# Mutating a nanobody against a SnoaL-like protein

The target is a SnoaL-like domain-containing protein from Pseudomonadota. Its binding site spans helices, strands and loops, mixing hydrophobic side chains with charged ones.

Target sequence: MTDAEKQTFVDRFAAAWAAKDGAAFLALWHPEGQLHYPFANRVIRGDEIGMLNDLTKVNAPHLTWSLVGWTTRGEVVVIEWESSNRYGEHLVTWRGVDKLTLRDGRIIEEVVYADTAPLQALRQGKPFDALIQLPN

Starting nanobody: EVQLVESGGGLVQPGGSLTLSCAASGFTISKYFMAWYRQAPGKKRELVAGISTAGTTYYDDSVKGRFTISRDNAKNSVYLQMNSLRAEDTAVYYCARLKWILGDFTYDVWGQGTLVTVSS

Predicted complex (target, then binder):
Amino acid sequence: MTDAEKQTFVDRFAAAWAAKDGAAFLALWHPEGQLHYPFANRVIRGDEIGMLNDLTKVNAPHLTWSLVGWTTRGEVVVIEWESSNRYGEHLVTWRGVDKLTLRDGRIIEEVVYADTAPLQALRQGKPFDALIQLPN
Amino acid sequence: EVQLVESGGGLVQPGGSLTLSCAASGFTISKYFMAWYRQAPGKKRELVAGISTAGTTYYDDSVKGRFTISRDNAKNSVYLQMNSLRAEDTAVYYCARLKWILGDFTYDVWGQGTLVTVSS
């Protein structure tokens, strides 16, 4: 893919996540594509790839997803993002990076690397700021 | 206790049909994404079909047009209608509940499975 084609791909990727649109997200994928998500105990494939977007729309409708930047080498595209959601009186923000390997202009592999501390705090019912305490 | 119990498996000839049922107890399925997985001998457990709380359905490409997932919230049950069965559909079929919390995408309750054998 050219740099212009990669920019179009990144714009579509970001738009699918901003809209929480599972069908639009799945359309970017190779049929044999594999998604490695840090809180899934399995490799995600097939129609399940778009389920993450769709379930986010239903269960976390106010969650935001923003493109921070991206870079590329060969058939690899790395997308940096930031997400926010409200937990009680706190706006919790976390960042991550998706490493995307493309085949024929479609995702054959995605590996998600995310700051999991805010998500673990939400799962434990703790404010994020209570978990970021440096030792004395 | 939270349980999923599958039923309806058996031996069927190629081209035949079966309906699998999954009865839930200890929770109400109305709040959960529900799925069918299968595991053939020597293979990893794979998604077959899923259904959202709103009734949106998801299928593996190998079963599209042949299998139909449905839910009946009043009976607290999920179903898999399997038509035009093929030998490669032979597997243990599992019902599962998706635990979705922001940043978690894990099936946390599984049934014991029901065996489907497609043999001529």

All structures and outcomes here are computed predictions, untested by experiment. Numbering is sequential along each chain, and residues belong to the nanobody unless labelled as the target's. Each candidate is built on the baseline, the best design so far, and compared with it.

## I101E + G103A

In CDR3, I101 grazes target R123, and G103 grazes target Y37 and F39. The complex bearing I101E + G103A is predicted to be tighter than the starting one.

A103 rests against target F39, and its backbone hydrogen-bonds to target Y37. E101 still only brushes target R123, though their charges are complementary. Either mutation could contribute, and both enter the baseline.

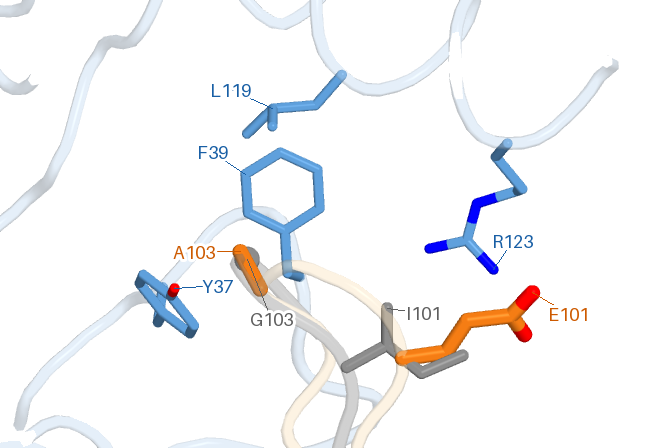
G103A and I101E near target Y37, F39, L119 and R123, with old side chains gray, new ones orange and target residues blue. Dashes in these pictures mark polar contacts in a single prediction; the discussion ignores those that don't recur across predictions.

## F33A + L98I

F33 in CDR1 lies against target M51 and L55, while L98 in CDR3 skims target R42 and L55. With F33A + L98I, affinity is expected to fall sharply.

No reliable binding pose emerges. Removing a ring from a hydrophobic patch is a plausible cause, though L98I may share the blame. The baseline stands.

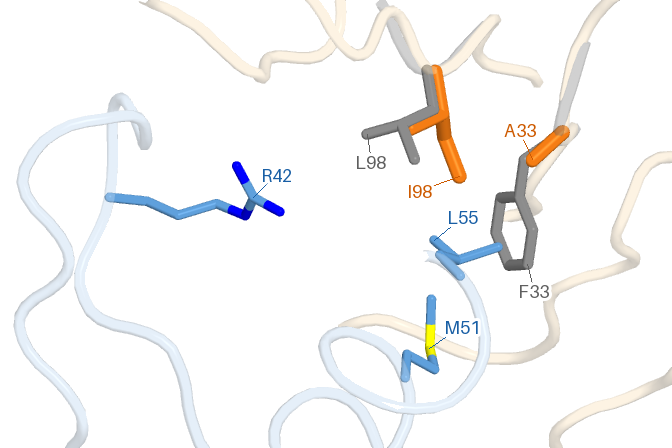
F33A and L98I laid onto the baseline's pose, beside target R42, M51 and L55.

## W100N + T106S

In CDR3, W100 covers target L55, T56 and N59, and T106 meets target N41. According to the prediction, the W100N + T106S variant binds far worse than the baseline.

Its placement is uncertain. Small, polar asparagine probably cannot replace tryptophan's broad surface, but that mutation is not isolated. Neither is kept.

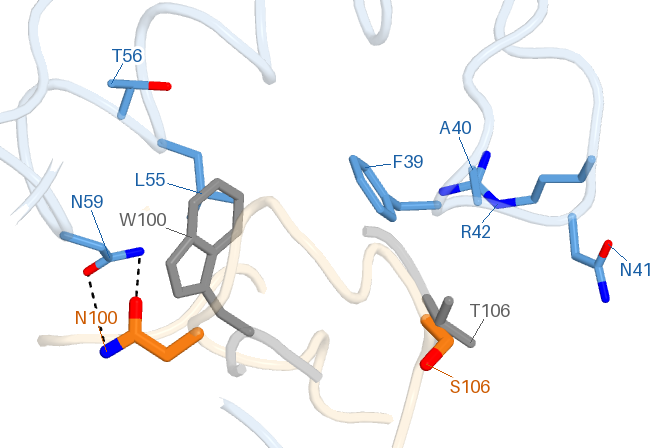
W100N and T106S with target N41, L55, T56 and N59.

## F33A + A103F

F33 contacts target M51 and L55; A103 touches target F39 and bonds through its backbone to target Y37. F33A + A103F greatly hurts predicted binding.

The candidate cannot be placed with confidence and is dropped. Both candidates containing F33A have fared badly, which casts suspicion on it without clearing A103F.

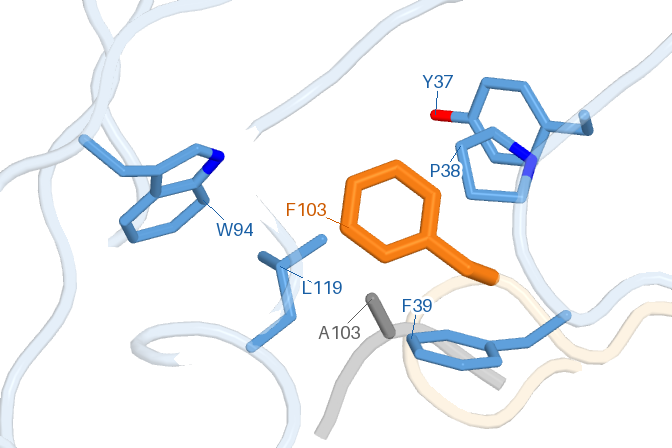
A103F among target Y37, F39, W94 and L119.

## A54S + T56K

Neither A54 nor T56, both in CDR2, keeps a steady contact with the target. Modelled binding after A54S + T56K is stronger.

K56 forms a salt bridge with target D54 while S54 stays unengaged, so lysine is the likelier contributor. CDR3 contacts also shift: L98 settles against target L55, the L102 backbone bonds to target Y87, and D104 loses its salt bridge to target R123. Both mutations are carried forward.

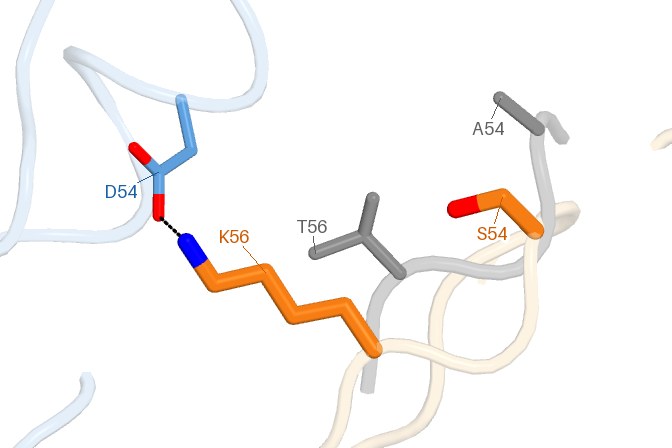
T56K and A54S with target D54.

## Y59H + W100Y

The backbone of Y59 in CDR2 hydrogen-bonds to target D47, and W100 spans target L52, L55, T56 and N59. The complex bearing Y59H + W100Y is predicted to be looser than the baseline's.

H59 hardly reaches target D47. Y100 gains a hydrogen bond to target T56 but lets go of target L52, and a salt bridge between E101 and target R123 disappears. The new bond apparently cannot offset these losses, and the baseline stays.

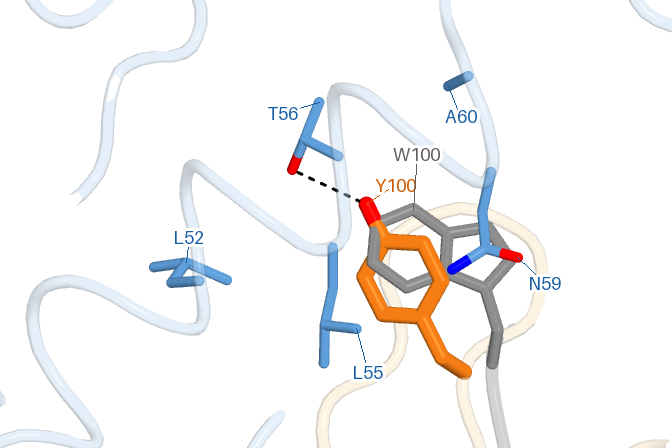
W100Y beside target L52, L55, T56 and N59.

## A103F + F105Y

In the current CDR3, A103 touches target W94 and bonds to target Y37, while F105 lies against target R42, L52 and L55. With A103F + F105Y, affinity is expected to decrease.

Y105 makes broad contact and hydrogen-bonds to target E48. F103 meets target F39 and L119 but gives up alanine's contacts, and L102 loses its bond to target Y87. Bulk at 103 may displace the loop. The pair is discarded.

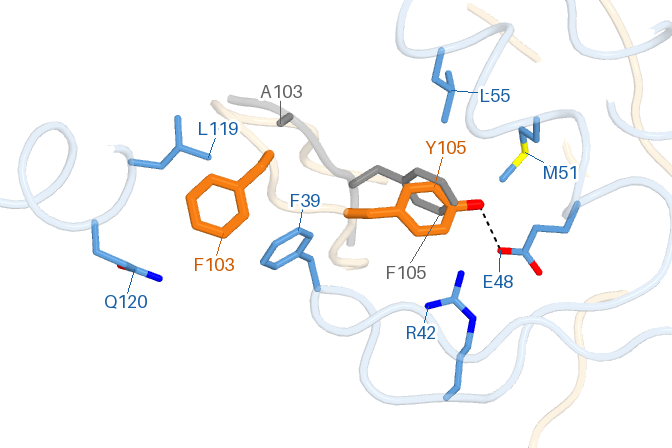
F105Y and A103F with target F39, R42, E48, L55 and L119.

## L98W + D104L

L98 touches target L55. D104, also in CDR3, contacts target Y37 and F39, bonds to the backbone of target A40 and pairs with target R42. According to the prediction, L98W + D104L binds worse than the baseline.

W98 spreads across target E48, M51, L52 and L55, whereas L104 retains only target F39. Backbone bonds from L102 and F105 vanish too. The lost polar contacts may outweigh the added packing, and neither mutation is kept.

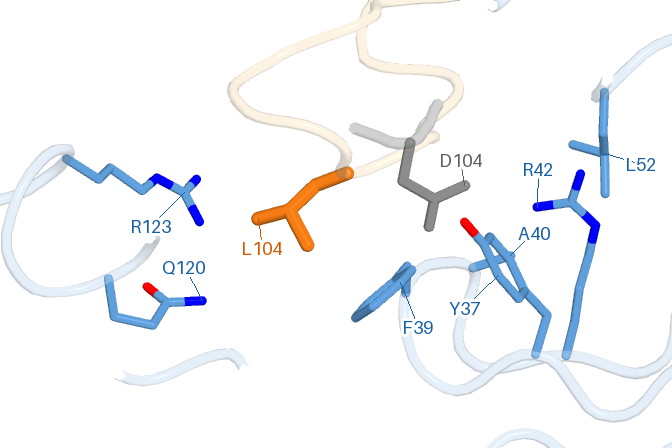
D104L near target Y37, F39, A40 and R42.

## A103F + T106D

A103 engages target Y37 and W94, while T106 only skims target A40 and R42. A103F + T106D severely hurts computed binding.

F103 reaches target F39, L63, W94 and L119, and D106 meets target N41. However, E101 loses its salt bridge to target R123, and L102 its bond to target Y87. The larger ring may gain contacts at its neighbours' expense, though aspartate could also be costly. The baseline is unchanged.

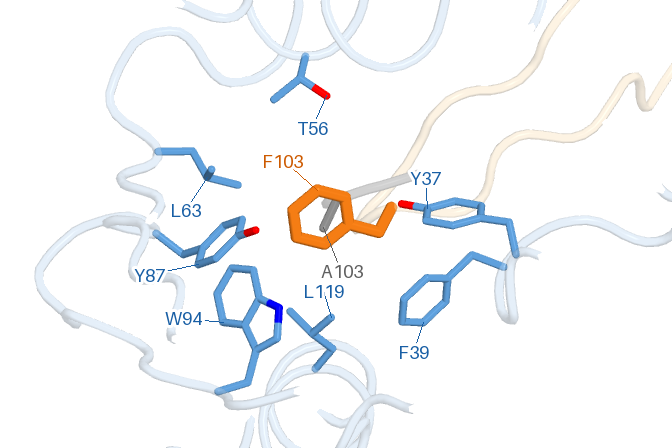
A103F amid target F39, L63, Y87, W94 and L119.

## Y58I + Y107R

Y58 in CDR2 rests on target D47 and M51 and hydrogen-bonds to target D54. Y107 in CDR3 bonds to target E48. Predicted binding after Y58I + Y107R is much weaker.

There is no dependable pose to interpret. Isoleucine lacks tyrosine's ring and hydroxyl, and arginine may fit poorly despite the nearby acid. Both are dropped.

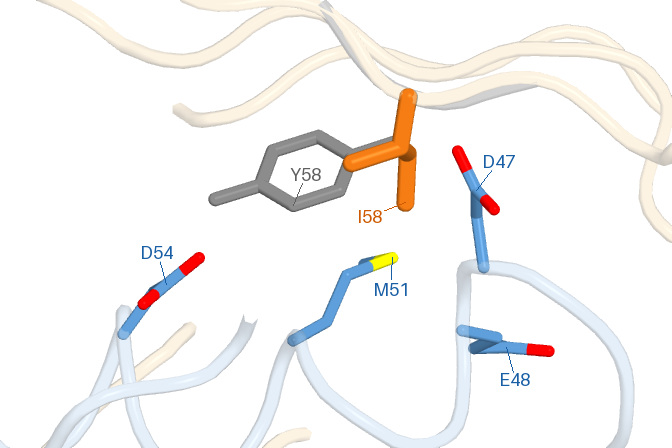
Y58I laid onto the baseline's pose, with target D47, E48, M51 and D54.

## L102A + A103Y

L102 in CDR3 nestles among target Y87, L119 and L122, and A103 engages target Y37 and W94. The complex bearing L102A + A103Y is predicted to be far looser.

A102 merely brushes target Y87. Y103 contacts target F39, L119 and R123, and the E101 salt bridge is lost. The added ring probably cannot make up for leucine's hydrophobic fit. The baseline holds.

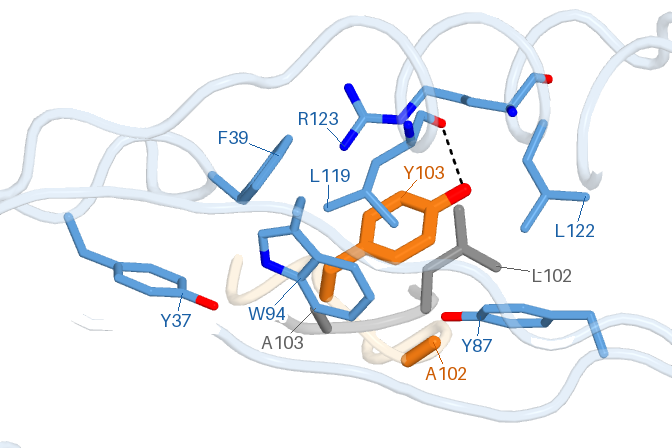
A103Y and L102A with target F39, Y87, L119, L122 and R123.

## F33Y + L102T

F33 sits on target M51 and L55, and L102 on target Y87, L119 and L122. With F33Y + L102T, affinity is expected to drop steeply.

No trustworthy pose results. Each mutation brings a hydroxyl to a largely hydrophobic contact, where burying it may be costly. Neither is retained.

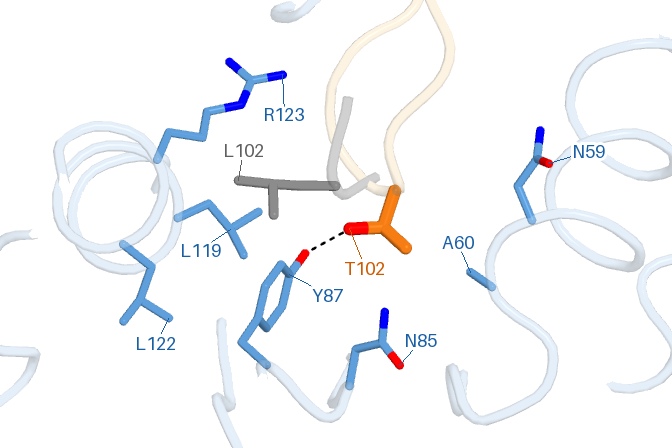
L102T near target Y87, L119 and L122.

## F33L + F105L

F33 touches target M51 and L55, and F105 touches target R42, L52 and L55. According to the prediction, F33L + F105L binds far worse than the baseline.

L33 keeps the same partners. L105 lies against target Y37 and L52 but no longer reaches target L55, and contacts from residues 101 to 103 are lost. Leucine may fill these spaces less fully than a ring does. The pair is set aside.

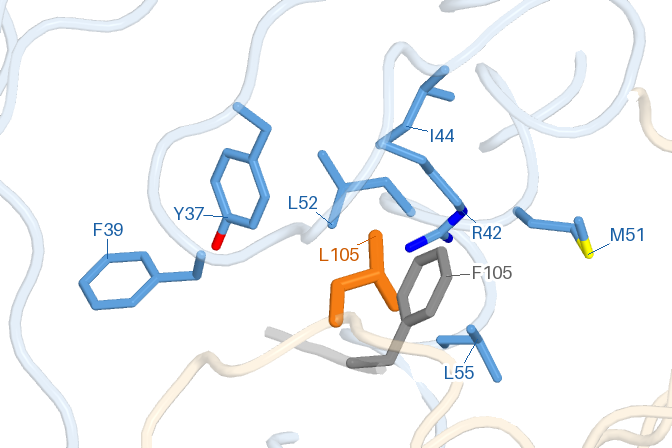
F105L among target Y37, F39, R42, L52 and L55.

## D104F + F105Y

D104 pairs with target R42 and contacts target Y37, F39 and A40. F105 lies against target R42, L52 and L55. D104F + F105Y greatly helps predicted binding.

F104 rests on target F39. Y105 contacts target Y37, M51, L52 and L55, hydrogen-bonding to target E48 and, through its backbone, to target Y37. In the framework, the nanobody's own Y37 switches from target E48 to target R42, and E46 forms a salt bridge with target R45.

Tyrosine plausibly suits a hydrophobic patch edged by an acid. Yet F105Y lost ground alongside A103F, so the accompanying mutation matters. D104F and F105Y both join the baseline.

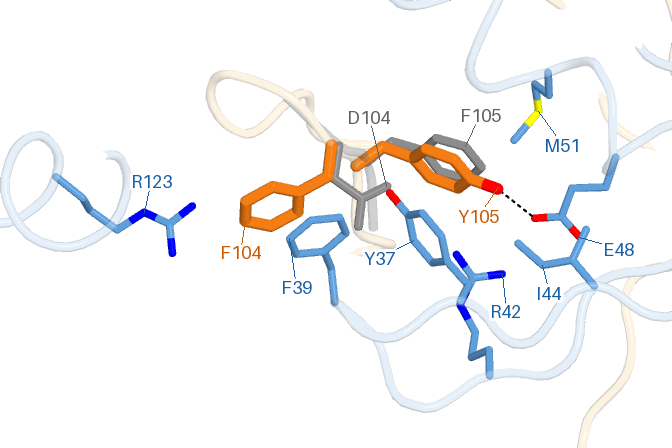
F105Y and D104F with target Y37, F39, R42, E48 and M51.

## F33L + L102I

F33 now touches target M51, while L102 still contacts target Y87, L119 and L122. Computed binding after F33L + L102I is much weaker.

L33 meets target M51 and L55. I102 trades target L122 for target R123, and Y105 loses target M51. These modest changes do not readily explain so large a drop. The baseline is kept.

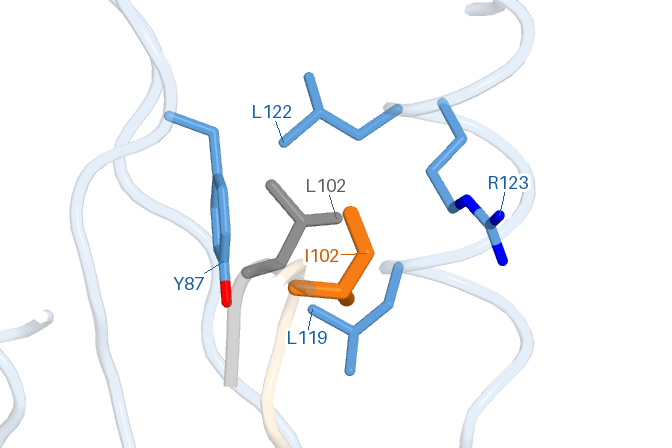
L102I beside target Y87, L119, L122 and R123.

## Y105L + Y107F

Y105 contacts target Y37, M51, L52 and L55 and bonds to target E48. Y107 now only grazes target R42, E48 and M51. The complex bearing Y105L + Y107F is predicted to be far looser.

L105 retains just target L52 and L55, and F107 remains peripheral. Losing the ring and hydrogen bonds at 105 is the likelier cause. Neither mutation is adopted.

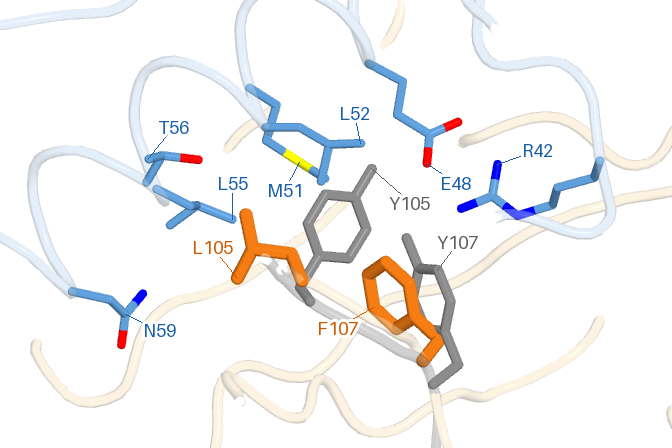
Y105L and Y107F with target R42, E48, M51, L52 and L55.

## The resulting design

The best design carries A54S + T56K + I101E + G103A + D104F + F105Y. It is predicted to bind far better than the starting nanobody, with a confidently modelled interface.

Final sequence: EVQLVESGGGLVQPGGSLTLSCAASGFTISKYFMAWYRQAPGKKRELVAGISTSGKTYYDDSVKGRFTISRDNAKNSVYLQMNSLRAEDTAVYYCARLKWELAFYTYDVWGQGTLVTVSS

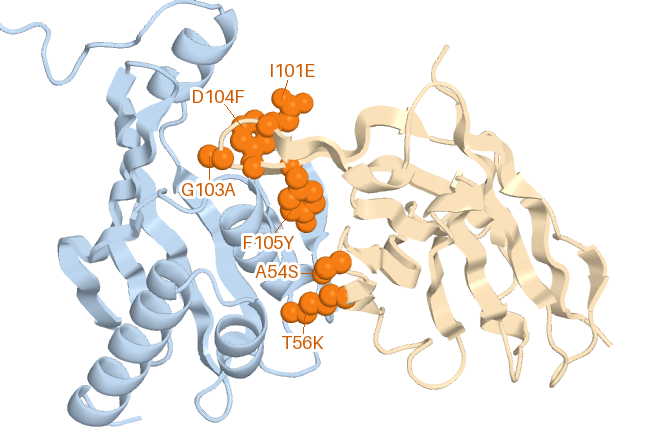
The whole final complex, with the target pale blue, the nanobody pale orange and side chains that differ from the start as orange spheres.

## What this target wants

The predictions favor aromatic side chains over the helical surface around target M51, L52 and L55, supplied by F33, Y58, W100 and Y105. The tyrosines also hydrogen-bond to the neighbouring acids, target D54 and E48. Elsewhere in CDR3, they favor leucine at 102 against target Y87, L119 and L122, a small alanine at 103 beside target W94, and phenylalanine at 104 on target F39.

Around this core, the favored design pairs opposite charges: K56 with target D54, K64 with target D47, E46 with target R45, and E101 with target R123.

The predictions argue against shrinking the aromatics at 33, 58, 100 or 105, adding a hydroxyl at 33, replacing L102, or placing a large ring at 103. Because mutations came in pairs, these preferences are inferences for any single position. Extra packing tends not to be favored when it costs neighbouring CDR3 residues their backbone hydrogen bonds.